User: The target is a Cro/CI family transcriptional regulator from Pseudomonas.

Target sequence: MNLRLAIGAVLRTLRSKEKRTRESLAEASSHTYLARLEHGKSGITVEKLELISETFGISPLTFLTLALATSKGETIDSLLRQTRTELDEFEADGGLDTITNQVKDGKLVTRLPGRQIDSQRLENVLKCKAQGMTQKMTAESLGISKQTVNKLWTRGKE

Starting minibinder: SRLERMIRNYLDDLIHHGGEMTALAQSIRDNGADSESEEELAEMYRDFPQMKREYESLVRRYRRAQ

A model of the two together, with the target as the first chain:
Amino acid sequence: MNLRLAIGAVLRTLRSKEKRTRESLAEASSHTYLARLEHGKSGITVEKLELISETFGISPLTFLTLALATSKGETIDSLLRQTRTELDEFEADGGLDTITNQVKDGKLVTRLPGRQIDSQRLENVLKCKAQGMTQKMTAESLGISKQTVNKLWTRGKE
Amino acid sequence: SRLERMIRNYLDDLIHHGGEMTALAQSIRDNGADSESEEELAEMYRDFPQMKREYESLVRRYRRAQ
């Protein structure tokens, strides 16, 4: 299912569950635009998604999760587990500080030097593999997810 | 104010719709039209004045509240 259609389905479902008309969402958007969204005929900005989500009392993350799960045919649990893993890896690599450092005084700055953690992480996983450790033991020893170990385990065969 | 925020939100809807009309027209120019893309563009042209009227209604409400 394409994402525009999934967003429309989620919007219609949320409106139906709260027994609301499109006019009741007038704070966020015009009736005509909301009708286009529900029929999958218009795209949506992240800012508009946030505004509409607020009218339903949910986070834009909830709205987007429902839309992506519907669009991809995935369970919510599967999507959230993958997301949790990706966020954990990003944080472990110092990515949150790197994001913060991209902006000074409300403007993007010259890109800071890149991080080398992905190369070191690959090297460390391959060392554990060469020592005969299982993927589970490797994940525990290095403090990273089993999904990350599995991804790196197979890249070392190139 | 609330009405000022609603006016900005409706203007954002118009700007977004205008951008999508432009993109579709550019695609037709570059890739050729078919009956589906021509009908889609026609629908977007019909929806634009409706969205404009909704925006103008908010502006009139705001002016009366001043």

Reply: All structures and binding effects here are model predictions, so experiments might show something different.

User: What does N9→G do? In the binder's first helix, N9 hydrogen-bonds to the backbone of target E27 and, through its own backbone, to target K48.

Reply: It is predicted to impair binding severely, so the starting design stays the parent, the best so far. G9 only grazes target K48. Losing the hydrogen bonds probably hurts, and glycine may also loosen the helix.

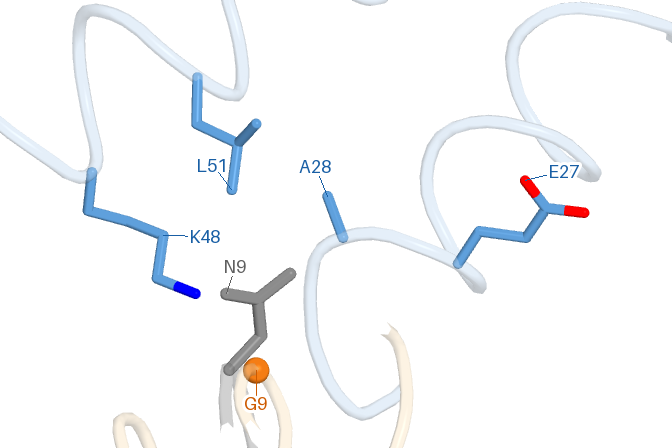
N9→G, with the old side chain gray, the new residue orange, and target E27, A28, K48 and L51 blue. Throughout, dashed lines are the polar contacts of just the one model drawn; the discussion ignores those that don't recur across predictions.

User: And E54→Y, in the second helix? E54 hydrogen-bonds to target S30 and T32.

Reply: This candidate comes out behind the parent in the prediction. Y54 lies against target S30 and H31 without those hydrogen bonds, and its ring may be too bulky for this polar patch.

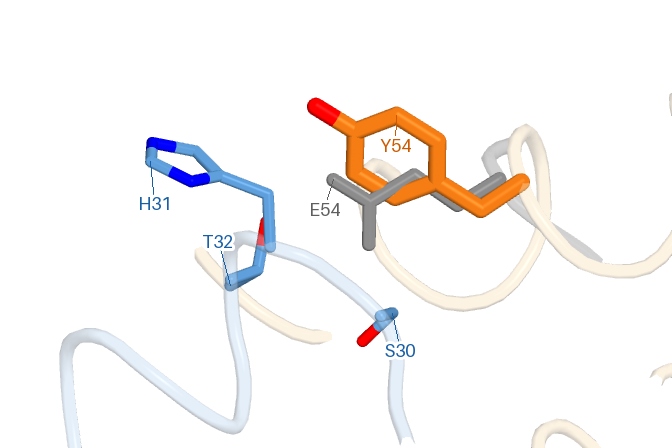
E54→Y beside target S30, H31 and T32.

User: What about D13→V? In the first helix, D13 forms a salt bridge with target K48, hydrogen-bonds to S29 and the S30 backbone, and touches Y33.

Reply: The substitution is predicted to be strongly deleterious. Valine keeps only the contact with target Y33. It offers neither charge nor hydrogen-bonding groups, which suggests that the carboxylate's polar network anchors the binder.

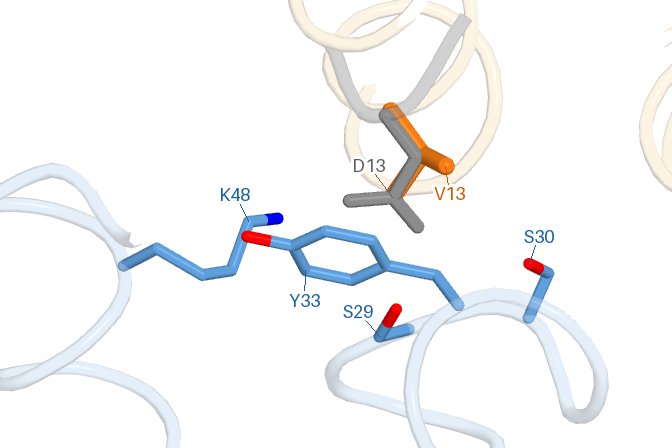
D13→V among target S29, S30, Y33 and K48.

User: How does Y10→D fare? Y10, in the first helix, rests against target S29 and S30 and hydrogen-bonds to the A26 backbone.

Reply: It is a poorer predicted binder than the parent. D10 touches target S30 and bonds to its backbone, while binder R5 gains a salt bridge with target E27. Aspartate seems too short to replace tyrosine's reach to target A26 and S29.

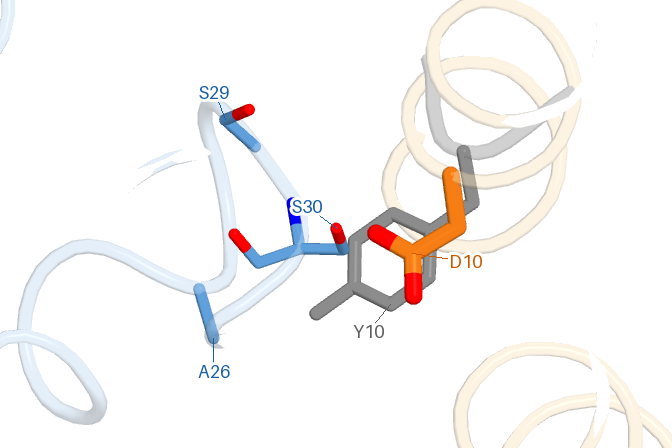
Y10→D near target A26, S29 and S30.

User: What if E54→S shortens the side chain that bonds to target S30 and T32?

Reply: That is predicted to be neutral, and the parent stays. S54 scarcely reaches target S30, but binder Q50 gains a hydrogen bond to target T32, and binder E43 settles against target K41. Either these compensate or the glutamate's bonds contribute little.

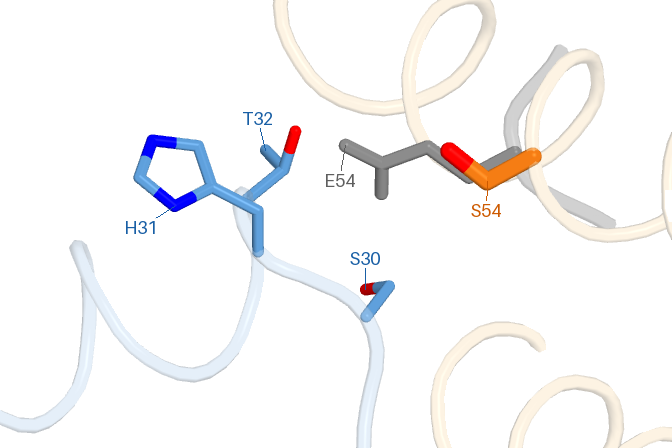
E54→S with target S30, H31 and T32.

User: R2, early in the first helix, forms a salt bridge with target E27. What happens with R2→E?

Reply: The candidate comes out level in the prediction and is not kept. E2 puts a negative charge near target E27, so this pairing apparently matters little, perhaps because water screens it.

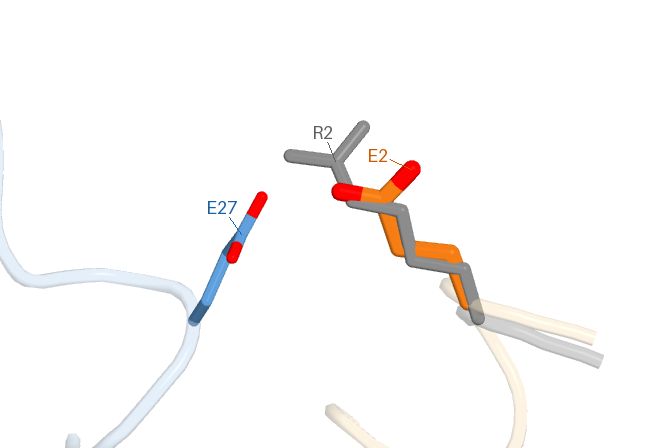
R2→E next to target E27.

User: And D47→S? In the second helix, D47 touches target T32 and forms a salt bridge with R36.

Reply: Predicted binding is about unchanged, and the parent keeps D47. Serine makes only glancing contact with target T32 and R36, suggesting that this salt bridge is also dispensable.

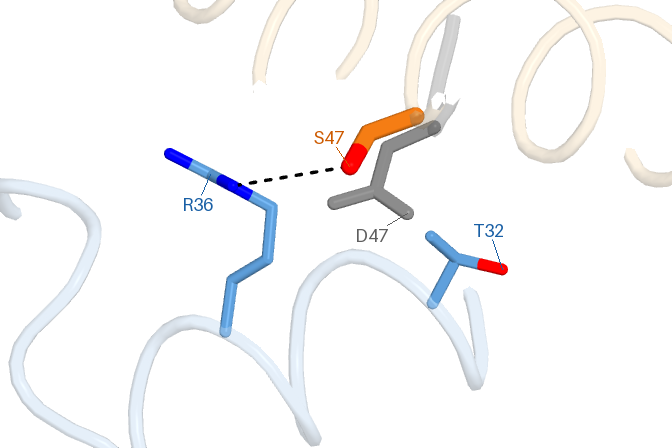
D47→S facing target T32 and R36.

User: What does Y10→R do in place of the ring that meets target A26, S29 and S30?

Reply: It is predicted to impair binding. R10 still lies along target S29 and S30 and bonds to the A26 and S29 backbones. Binder R5 pairs with target E27, while binder E54 trades its bond to target S30 for one to the H31 backbone. Since aspartate also falls short, the aromatic ring itself may matter.

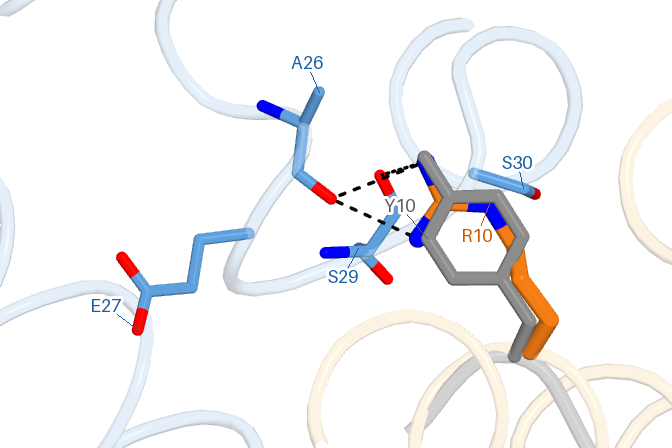
Y10→R alongside target A26, E27, S29 and S30.

User: E43, in the second helix, has a salt bridge to target K41. How about E43→D?

Reply: This substitution is predicted to be neutral and is not carried forward. D43 pairs with both R36 and K41 of the target, but the added bridge brings no evident benefit.

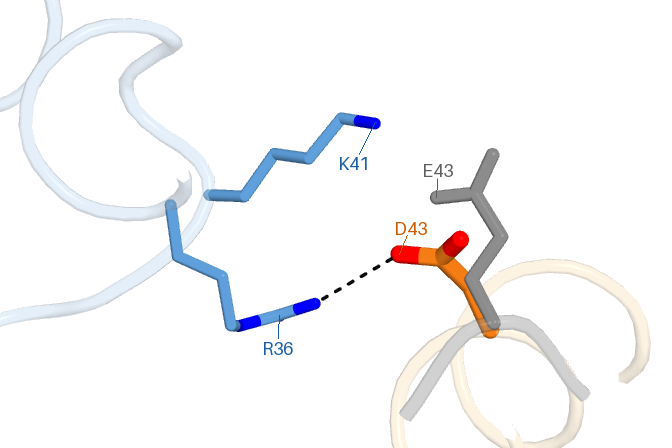
E43→D near target R36 and K41.

User: And E54→R, reversing the charge of the residue bonded to target S30 and T32?

Reply: The prediction puts it behind the parent. R54 merely brushes target E23 and H31, while binder E43 gains contact with target K41. Serine loses the same hydrogen bonds harmlessly, so bulk, which arginine shares with tyrosine, is the likelier problem.

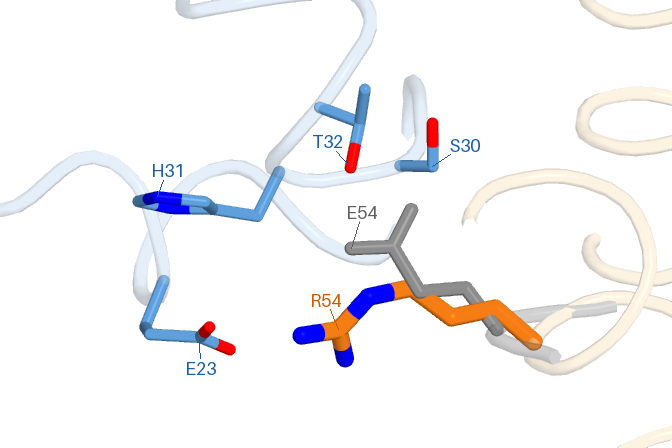
E54→R with target E23, S30, H31 and T32.

User: Q50, in the second helix, has only faint contact with target T32. What does Q50→A do?

Reply: It is predicted to improve binding, and this candidate becomes the parent. A50 also has only faint contact with target T32, so contacts don't explain the gain. Alanine's preference for helices might contribute.

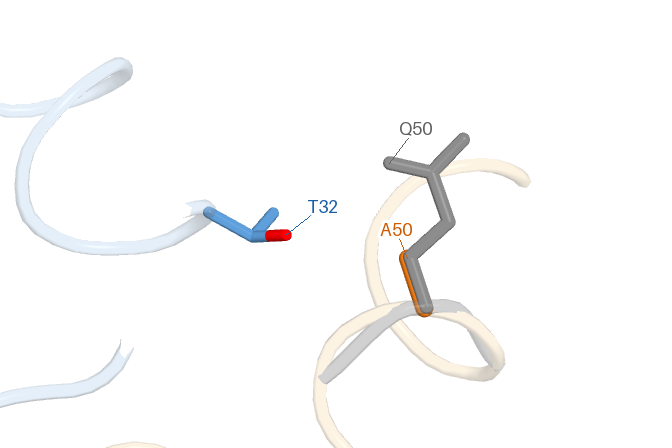
Q50→A beside target T32.

User: On this parent, how does E43→D fare at the salt bridge to target K41?

Reply: Here it is predicted to be deleterious, so E43 stays. D43 again pairs with target R36 and K41, leaving the different outcome unexplained. A substitution that is neutral in one parent need not be neutral in another.

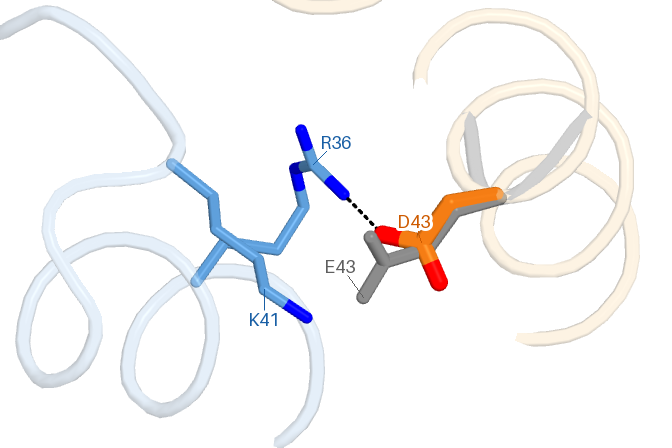
E43→D in the A50 parent, with target R36 and K41.

User: What about E54→Q, removing the charge from the partner of target S30 and T32?

Reply: It comes out about even in the prediction, and E54 is retained. Q54 hydrogen-bonds to target S30, H31 and T32. The negative charge appears unnecessary when the replacement is polar and no larger.

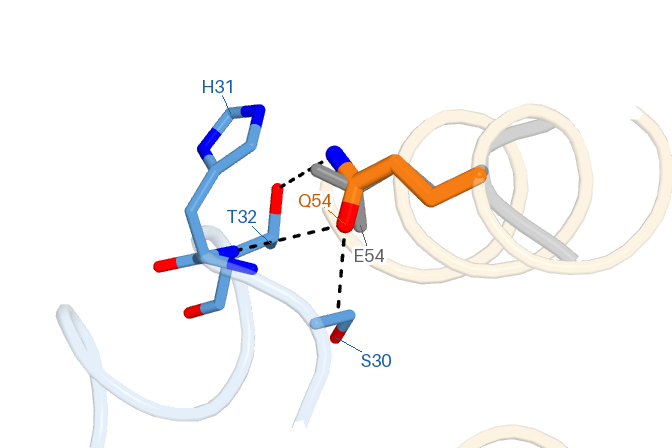
E54→Q against target S30, H31 and T32.

User: In this parent's second helix, M51 nestles against target T32 and Y33. What happens with M51→N?

Reply: The candidate is a far poorer predicted binder. N51 touches target T32 and bonds to S30 but loses Y33. Despite some new contacts elsewhere, binder M6 and H17 lose their packing with target A26 and R36, respectively, and binder N9 loses its backbone bond to target K48. A short polar amide probably cannot replace methionine's hydrophobic contact.

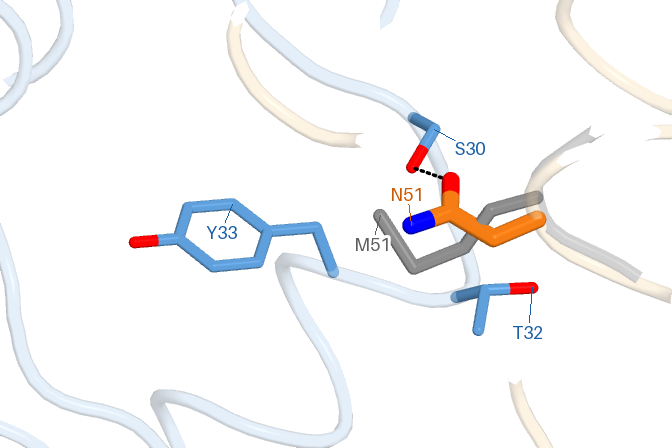
M51→N near target S30, T32 and Y33.

User: And M51→Q, closer in length to the methionine touching target T32 and Y33?

Reply: It too falls far behind in the prediction, so M51 stays. Q51 reaches target T32 but not Y33, and binder M6 and N9 suffer the same losses. That points to hydrophobic character rather than length alone.

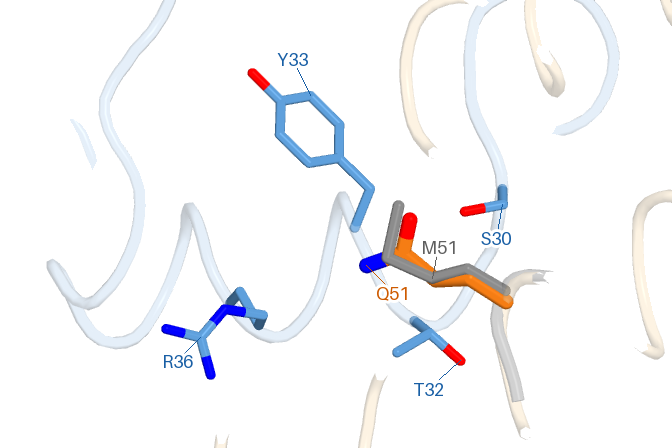
M51→Q with target S30, T32, Y33 and R36.

User: H16, in the first helix, touches target Y33 and G43 and hydrogen-bonds to the G43 backbone. What does H16→F do?

Reply: It is predicted to be beneficial, making this candidate the parent. F16 gives up the hydrogen bond but keeps target Y33 and G43 and adds T45. Binder A50 now sits against target T32 and binder E54 engages target H31, while binder M6 leaves target A26. The larger, nonpolar ring probably covers this surface better.

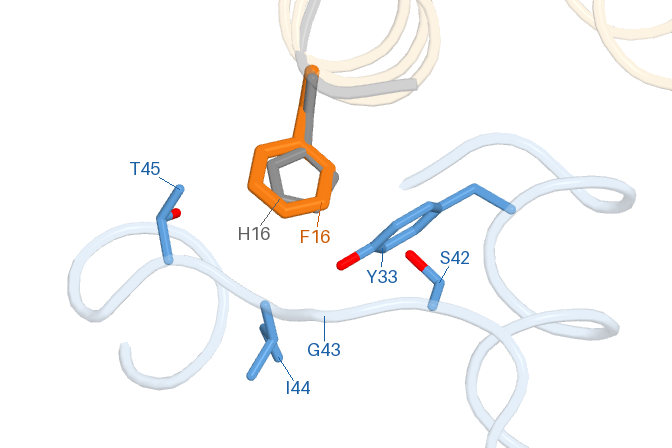
H16→F among target Y33, S42, G43, I44 and T45.

User: Which design is best overall?

Reply: The one carrying Q50→A and H16→F is a far better predicted binder than the start, with a confidently modelled interface.

Final sequence: SRLERMIRNYLDDLIFHGGEMTALAQSIRDNGADSESEEELAEMYRDFPAMKREYESLVRRYRRAQ

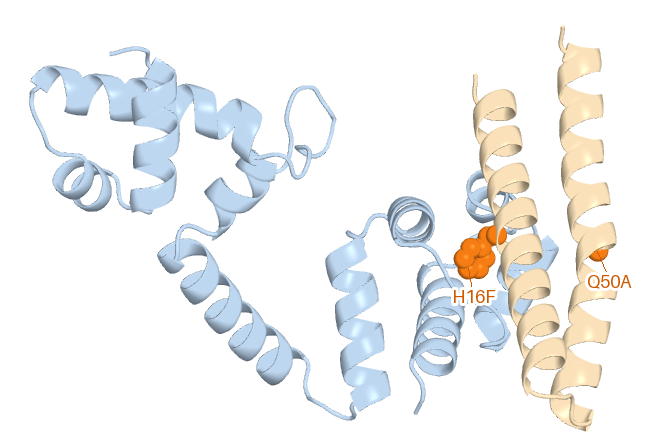
The final complex, with the target pale blue, the binder pale orange, and the side chains from H16→F and Q50→A as orange spheres.

User: What does this target want from a binder?

Reply: The predictions favor polar anchors beside hydrophobic contacts. On the binder's first helix, that means N9 bonding to the backbone of target E27, D13 engaging target S29, S30 and K48, and aromatic Y10 lying over target S29 and S30. Around target Y33 they favor nonpolar side chains, namely binder F16 and M51. Alanine is preferred to glutamine at binder position 50, and position 54 accepts small or medium polar residues.

The salt bridges of binder R2 and D47 each seem dispensable. In the binder, the predictions argue against glycine at 9, valine at 13, charged replacements at 10, amides at 51, bulky residues at 54 and, alongside A50, aspartate at 43.